# Designing a minibinder for a cupin type-2 protein

The target is a cupin type-2 domain-containing protein from the Nitrospinae/Tectomicrobia group.

Target sequence: MPIHKIFEMDKHKEDVSPEAEIQRVKGDLMKAGIVVYKKDKGAPPHCHPNDEQFNLILEGRRVMILDDVVVVAGPGDLIHIPRGSVHGGGASLDEQSVFFAVKSPAGSGVMGEDYQAVDNAEELVRKVEEKVAEIRAADANGG

Starting binder sequence: HPTIYERLQEQLVEDYEREYAALWEQLERARAEGGGEEEARRIRAELVRSFARFLKEMKAVNQAERAERERQ

Modelled complex:
């Protein structure tokens, strides 16, 4: 019970994230787990009125939105998503990205309750796509 | 046995997942064919709109379920 071999757990998805592979444990106050997105995959831009997250990148690079800014995060980077902050729109730059996510409170992020789409989501997705293309072009030119 | 609200919630998820899979497949084809950047952009916009619609519909069902419980 107190020790979870999290990488050996069955993988599942949340109702809103058919593209994510998730291995997660829910405690009393928080939930924590591993999230994997394959190349180019990521959740659409959204926010959680009640959910706060910390994401530690373990493998690969992600390009994503945090509020109005496009950020790039790689292994060892810790991403803090405050309650209500717009995030997502992201893409794995590499074959996959793997991150450890801690979310609180444990009951947050419920489908239809604590997920909100954002009005400028199309603009945010375009910003991410432009950044991804820029990075991939630079990688191809310089190796 | 599922309630009427649970059935509606399940149907919304199934519809969203089906739409997502179809749009993503189209997106992958557009990206693979080269010169399909405008089509890819259109499909990404549809994915965003599909997600927003799914969230609104699910919220409506959840609100109806809550209101029903509060009457009891």
């Amino acid at each position: 019970m107190p020790i979870h071999k999290i990488f050996e757990m069955d993988k599942h998805k949340e109702d809103v994230s058919p593209e994510a592979e998730i291995q997660r444990v829910k405690g009393d106050l928080m939930k924590a787990g591993i999230v994997v997105y394959k190349k180019d995959k990521g959740a659409p831009p959204h926010c959680h009125p009640n959910d706060e997250q910390f994401n530690l990148i373990l493998e690969g690079r992600r390009v994503m939105i945090l509020d109005d800014v496009v950020v790039v995060a790689g292994p060892g980077d810790l991403i803090h998503i405050p309650r209500g902050s717009v995030h997502g729109g992201g893409a794995s730059l590499d074959e996959q990205s793997v991150f450890f996510a801690v979310k609180s409170p444990a009951g947050s992020g419920v489908m239809g309750e604590d997920y909100q789409a954002v009005d400028n989501a199309e603009e945010l997705v375009r910003k991410v796509e432009e950044k991804v293309a820029e990075i991939r072009a630079a990688d191809a030119n310089g190796g | 046995h599922p309630t009427i609200y649970e059935r509606l919630q399940e149907q919304l998820v199934e519809d969203y997942e089906r739409e997502y899979a179809a749009l993503w497949e189209q997106l992958e084809r557009a990206r693979a064919e080269g010169g399909g950047e405008e089509e890819a952009r259109r499909i990404r916009a549809e994915l965003v709109r599909s997600f927003a619609r799914f969230l609104k519909e699910m919220k409506a069902v959840n609100q109806a379920e809550r209101a029903e419980r509060e009457r009891q």

All structures and effects described here come from computer models and have not been checked by experiment.

## E17H and K59N

In the binder's first helix, Glu17 forms a salt bridge with target Lys13 and rests on Pro18. In its second, Lys59 grazes target Gly112. What happens when both lose their charge?

Prediction: The effect is positive, and this mutant becomes the parent sequence, the design against which further changes are compared. His17 gives up the salt bridge but lies against target Asp15 and Pro18, hydrogen-bonding to the Asp15 backbone. Asn59 brushes target Gly112 and Tyr115. The fit of His17 may help, though either change could be responsible.

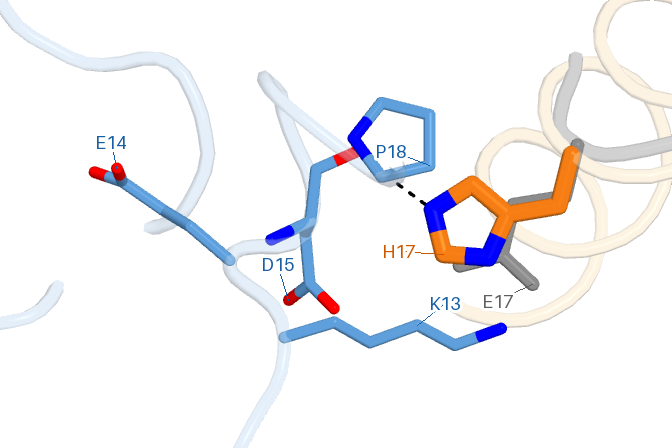
E17H beside target Lys13, Glu14, Asp15 and Pro18, with the old side chain gray, the new one orange and the target blue. These views use one predicted model apiece and draw its polar contacts as dashes; the text follows the consensus of the predictions, so the two can differ.

## I4L

Binder Ile4, early in the first helix, makes no lasting contact with the target. Does its branching matter?

Prediction: The effect is neutral, so Ile4 stays. Leucine also makes no lasting contact, which probably explains the indifference.

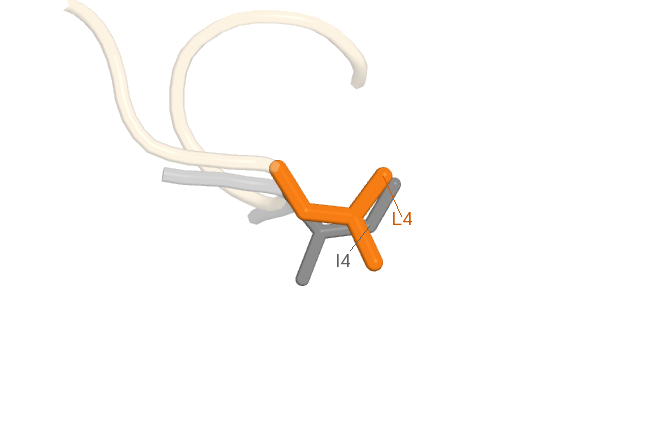
I4L, with no target residue near enough to draw.

## Y16H, H17R and W24Y

Along the first helix, Tyr16 touches target Val16 and Pro18, His17 holds target Asp15, and Trp24 meets target Asp40 and Lys41. What follows from replacing all three?

Prediction: Together they have a neutral effect and are dropped. His16 adds a hydrogen bond to the target's Val16 backbone. Arg17 bonds to the target's Lys13 backbone and pairs with Asp15, while Tyr24 lies on target Glu19 and Lys41. New polar contacts may merely offset those surrendered.

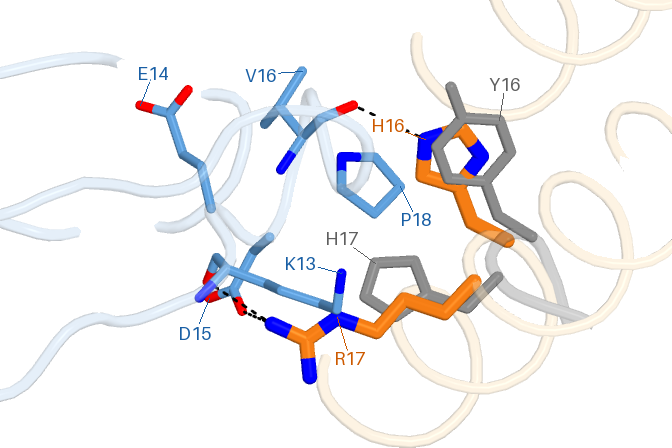
Y16H and H17R near target Lys13, Asp15, Val16 and Pro18.

## Y20F and F54W

Binder Tyr20 covers target Pro18 and Glu19, and binder Phe54 leans on target Val16. How do different aromatic rings fare?

Prediction: With a neutral effect, the parent sequence stands. Phe20 and Trp54 keep the same partners, suggesting that either ring can supply the packing at each site.

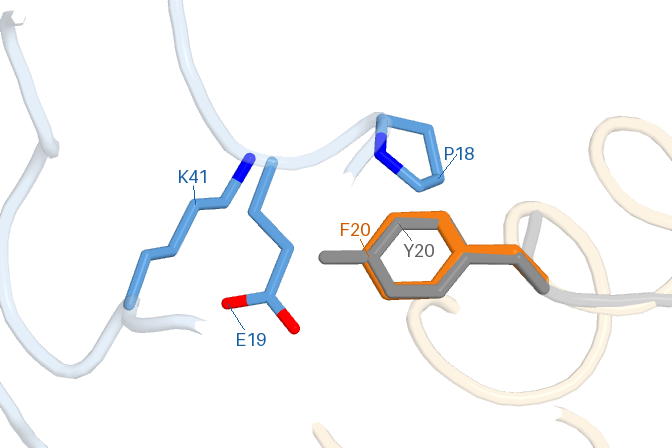
Y20F beside target Pro18, Glu19 and Lys41.

## Y16F

Binder Tyr16 sits against target Val16 and Pro18. What does removing its hydroxyl do?

Prediction: This change has a positive effect and enters the parent sequence. Phe16 touches the same residues, so its own contacts do not explain the gain. Elsewhere, binder Tyr20 reaches target Pro44, Glu28 pairs with target Lys41, and Asn59 bonds to the target's Tyr115 backbone. The binder may settle a little differently.

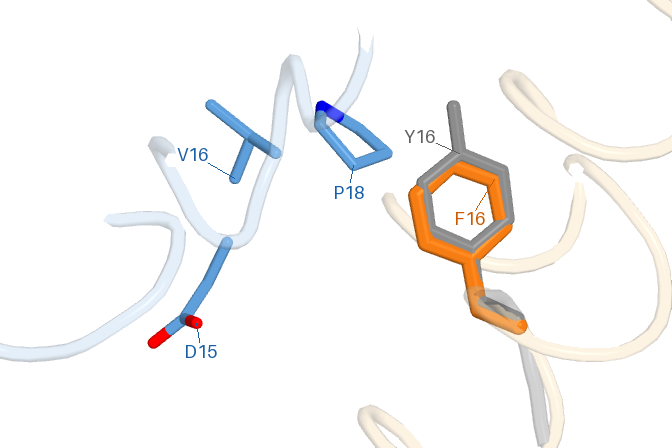
Y16F next to target Asp15, Val16 and Pro18.

## L47I

Leu47, in the binder's second helix, only skims target Pro44. How does its isomer compare?

Prediction: The effect is neutral, and Leu47 remains. Ile47 is just as marginal, so this position probably contributes little to the interface.

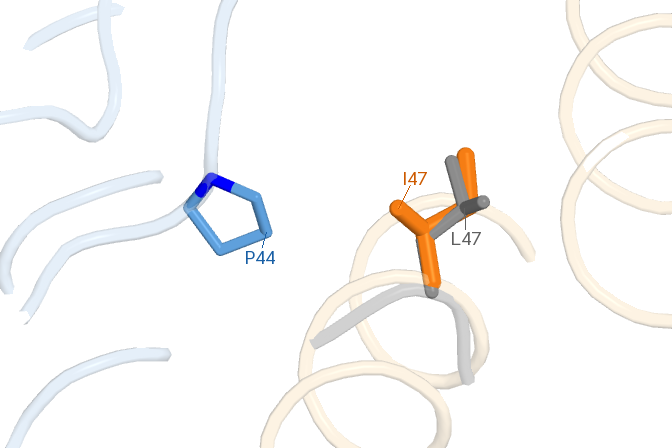
L47I near target Pro44.

## H17M

Binder His17 touches target Asp15 and Pro18 and bonds to the Asp15 backbone. What if a flexible, nonpolar chain takes its place?

Prediction: A strongly negative effect keeps His17 in place. Met17 still reaches Pro18 but loses Asp15 altogether. Methionine's side chain cannot donate a hydrogen bond, which suggests that polar contact with this loop's backbone matters.

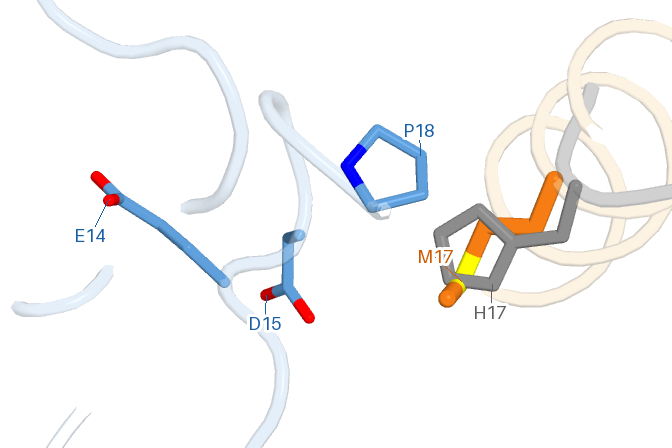
H17M facing target Glu14, Asp15 and Pro18.

## Q9R and R44K

Binder Gln9 has no regular partner on the target, while binder Arg44 forms a salt bridge with Glu129 on a target helix. What comes of changing both?

Prediction: The effect is positive, and both join the parent sequence. Arg9 lightly touches target Met111. Lys44 lies against target Val125 without the salt bridge, and binder Lys56 gains contact with target Ala117. The added packing may help, but neither change can be credited alone.

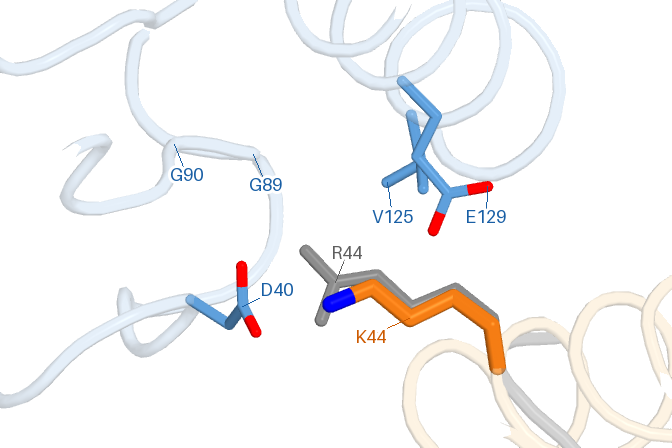
R44K with target Asp40, Val125 and Glu129 among its surroundings.

## F51L and N59G

In the second helix, Phe51 nestles among target Val16, Pro44 and His46, and Asn59 bonds to the target's Tyr115 backbone. What do smaller residues do here?

Prediction: The effect is strongly negative, and the mutant is discarded. Leu51 keeps Pro44 and reaches Tyr115 but loses Val16 and His46. Gly59 has no stable contact, and glycine tends to weaken helices. Either change could account for the decline.

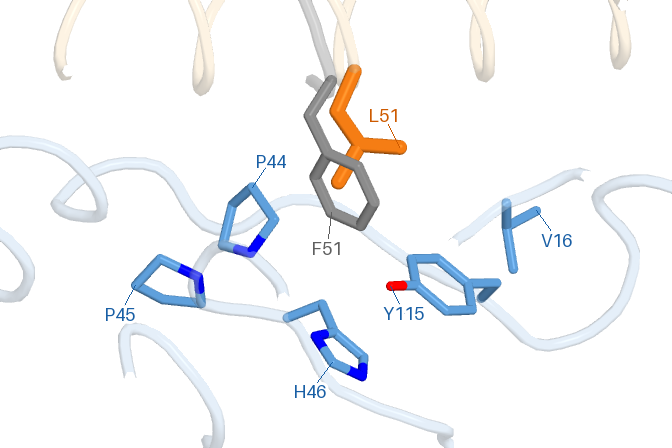
F51L among target Val16, Pro44, His46 and Tyr115.

## R9L, F16P and R49S

Binder Arg9 brushes target Met111, Phe16 rests on target Pro18, and Arg49 forms a salt bridge with target Glu122. How does the design respond to these three changes?

Prediction: Their combined effect is strongly negative, so none is kept. All three new residues lose touch with the target, and binder Val13 and His17 lose packing too. Proline may distort the first helix, although the missing salt bridge could also contribute.

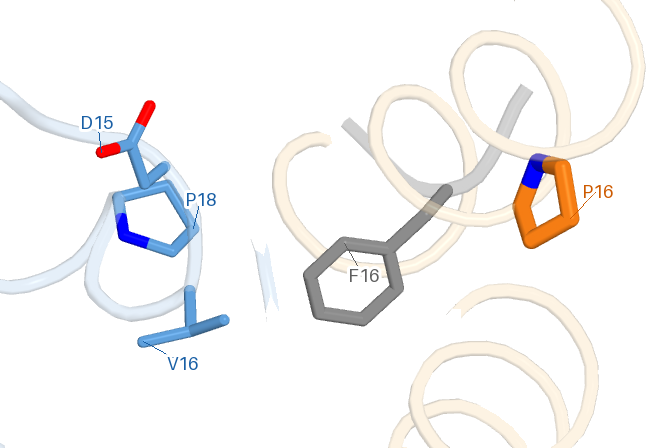
F16P beside target Asp15, Val16 and Pro18.

## M58L

Binder Met58 lies against target Met111. What about a shorter, branched side chain?

Prediction: The effect comes out neutral, leaving the parent sequence unchanged. Leu58 also meets Met111, so either hydrophobic residue appears to serve.

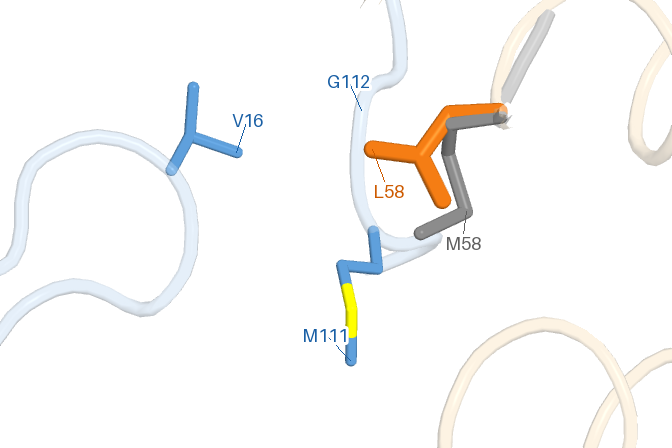
M58L near target Val16, Met111 and Gly112.

## A45F and F51T

Binder Ala45 just reaches target Glu122, while Phe51 spans target Val16, Pro44 and His46. What happens when position 45 gains a ring and position 51 loses one?

Prediction: The mutant is set aside, its effect strongly negative. Phe45 presses on Glu122, but Thr51 retains only Pro44. As with F51L, an underfilled site at 51 is plausible, though neither change is made alone.

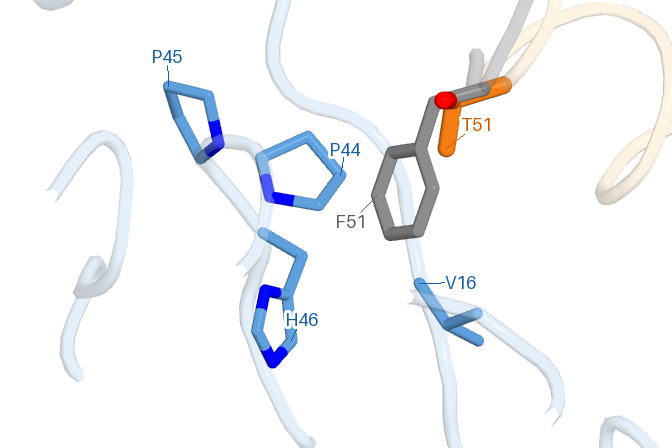
F51T facing target Val16, Pro44, Pro45 and His46.

## F54D

Binder Phe54 contacts target Val16. How does a carboxylate behave there?

Prediction: Here the effect is strongly negative, and Phe54 stays. Asp54 makes no sustained contact, and binder Val13 loses target Met111. A short, charged group probably cannot cover the nonpolar valine as phenylalanine or tryptophan can.

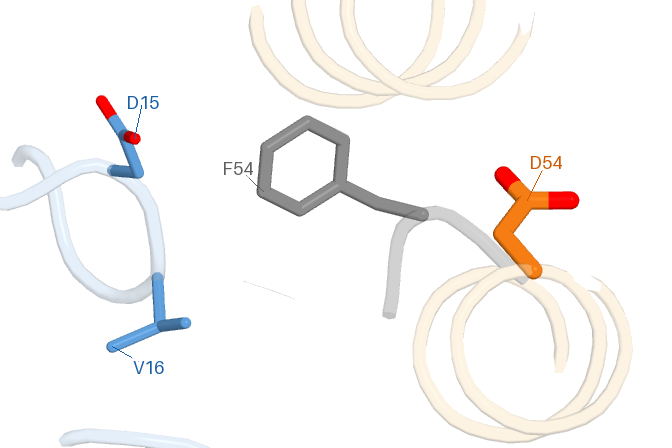
F54D near target Asp15 and Val16.

## W24E and V48N

Binder Trp24 lies along target Lys41, and binder Val48 fits against Ala121, Glu122 and Val125 of the target helix. What results from making both more polar?

Prediction: The pair has a strongly negative effect and is not adopted. Glu24 forms a salt bridge with Lys41 but also approaches the like-charged target Glu19. Asn48 keeps only Ala121. Repulsion, lost hydrophobic packing or both may outweigh the new bridge.

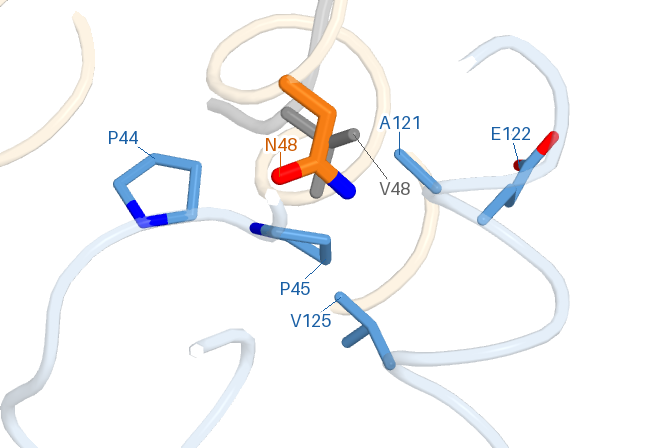
V48N among target Pro44, Ala121, Glu122 and Val125.

## H17Y and F51S

Binder His17 engages target Asp15 and Pro18, and Phe51 meets target Val16, Pro44 and His46. How do tyrosine and serine compare?

Prediction: The effect is negative, so the parent sequence holds. Tyr17 bonds to the backbone of target Glu14 and Asp15, while Ser51 touches only Pro44. The lost ring at 51 is again a suspect, but the tyrosine's share is unknown.

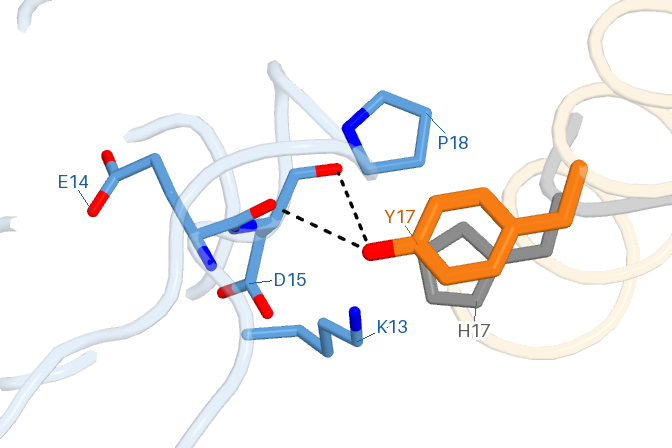
H17Y beside target Lys13, Glu14, Asp15 and Pro18.

## F51Y

What if binder Phe51, still beside target Val16, Pro44 and His46, gains a hydroxyl?

Prediction: A neutral effect leaves Phe51 in place. Tyr51 keeps Pro44 and His46 and hydrogen-bonds to the histidine, though it loses Val16. Set beside the smaller replacements, this suggests that the ring is what counts.

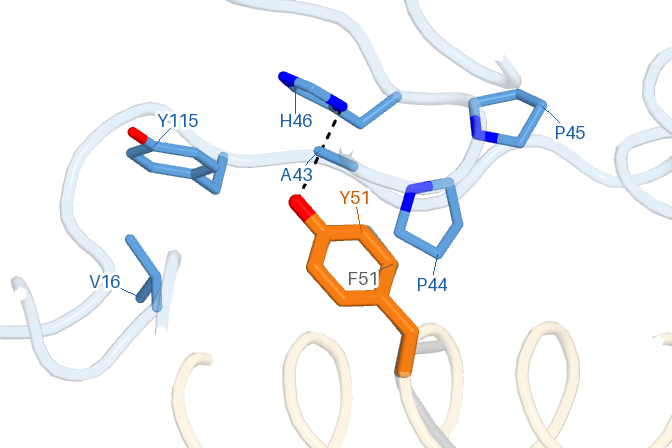
F51Y among target Val16, Pro44, His46 and Tyr115.

## V13A, A52N and M58L

Binder Val13 touches target Asp15 and Met111, Ala52 grazes target Ala117, and Met58 meets target Met111. What do these changes do together?

Prediction: The effect is positive, and all three pass into the parent sequence. Ala13 keeps its partners, and Leu58 adds target Gly112. Asn52 settles on Ala117 and bonds to the target's Val118 backbone. That bond is a plausible contributor, since M58L alone is neutral, but V13A or the combination may matter too.

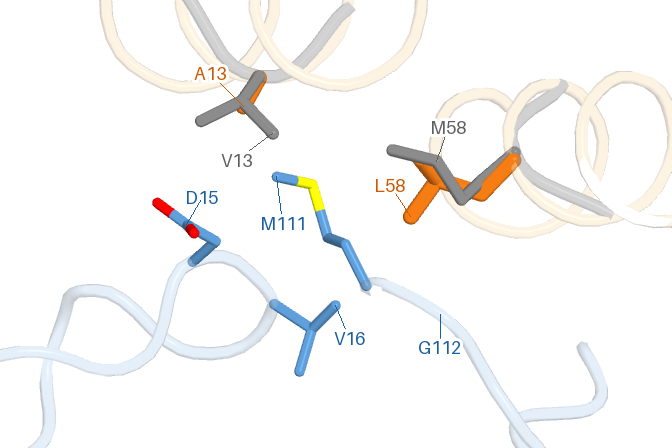
V13A and M58L near target Asp15, Val16, Met111 and Gly112.

## K44F

Binder Lys44 now runs along target Val125 and Glu129. How does an uncharged ring do?

Prediction: The effect is neutral, and Lys44 is retained. Phe44 covers the same residues, although binder Arg31 loses its salt bridge to Glu129. Positive charge at 44 seems dispensable.

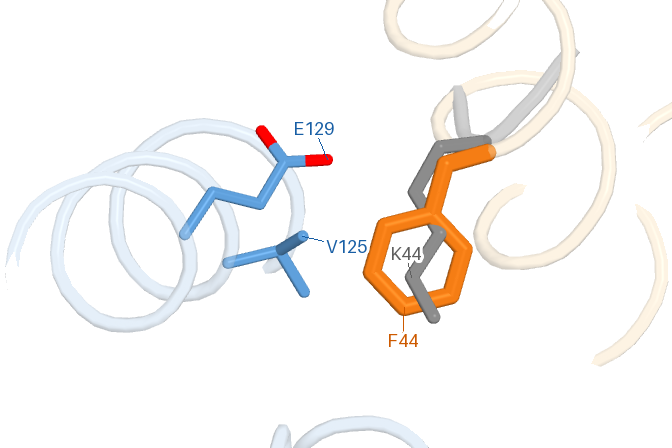
K44F against target Val125 and Glu129.

## K44E and N62D

Binder Lys44 borders target Val125 and Glu129, and binder Asn62 bonds to the target's Met111 backbone. What happens when both become acidic?

Prediction: Overall the effect is neutral, and neither change is carried forward. Glu44 sits close to the like-charged Glu129, while Asp62 loses the hydrogen bond and only skims target Val110. These contacts look less favorable and do not explain why the design holds level.

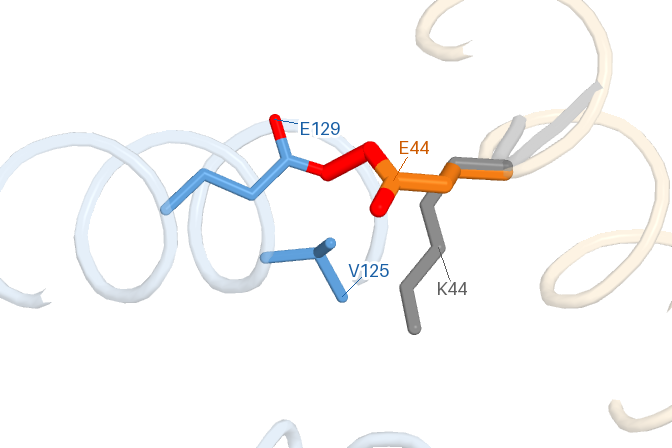
K44E beside target Val125 and Glu129.

## The resulting design

The best design is the mutant that adds V13A, A52N and M58L to the earlier E17H, K59N, Y16F, Q9R and R44K. Relative to the start, the predicted effect is strongly positive, and the interface is modelled with confidence.

Final binder sequence: HPTIYERLREQLAEDFHREYAALWEQLERARAEGGGEEEARRIKAELVRSFNRFLKELNAVNQAERAERERQ

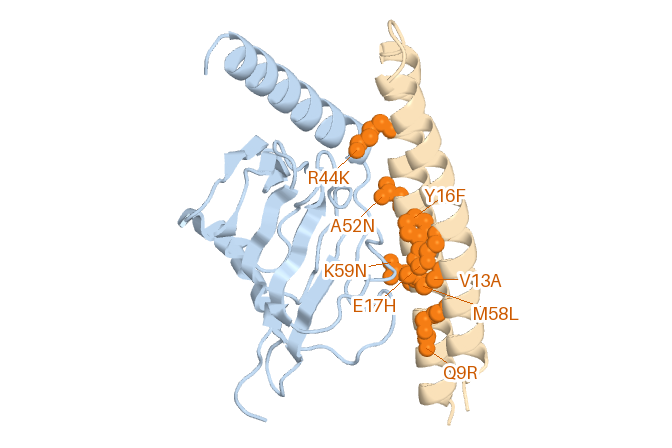
The whole final complex, with the target pale blue, the binder pale orange and side chains that differ from the start as orange spheres.

## What does this target want from a binder?

The predictions favor aromatic rings against the target's loops: phenylalanine at binder position 16 and tyrosine or phenylalanine at 20 over Pro18, phenylalanine or tyrosine at 51 against Pro44 and His46, and phenylalanine or tryptophan at 54 on Val16. Binder Val48 against the target helix and leucine or methionine at 58 against target Met111 complete the hydrophobic packing.

They also favor hydrogen bonds to the target's loop backbone, most clearly from binder His17 to Asp15. Binder Asn52 and Asn59 bond likewise to target Val118 and Tyr115, though each arrives alongside other changes. Binder Arg49 keeps its salt bridge with target Glu122, while positions 4, 44 and 47 tolerate the replacements tried.

The clearest things to avoid are methionine at 17 and aspartate at 54, each predicted to be strongly negative alone. From combined changes, the predictions also argue against a small or nonaromatic residue at 51, proline at 16, glycine at 59, serine at 49, asparagine at 48 and glutamate at 24 beside target Glu19.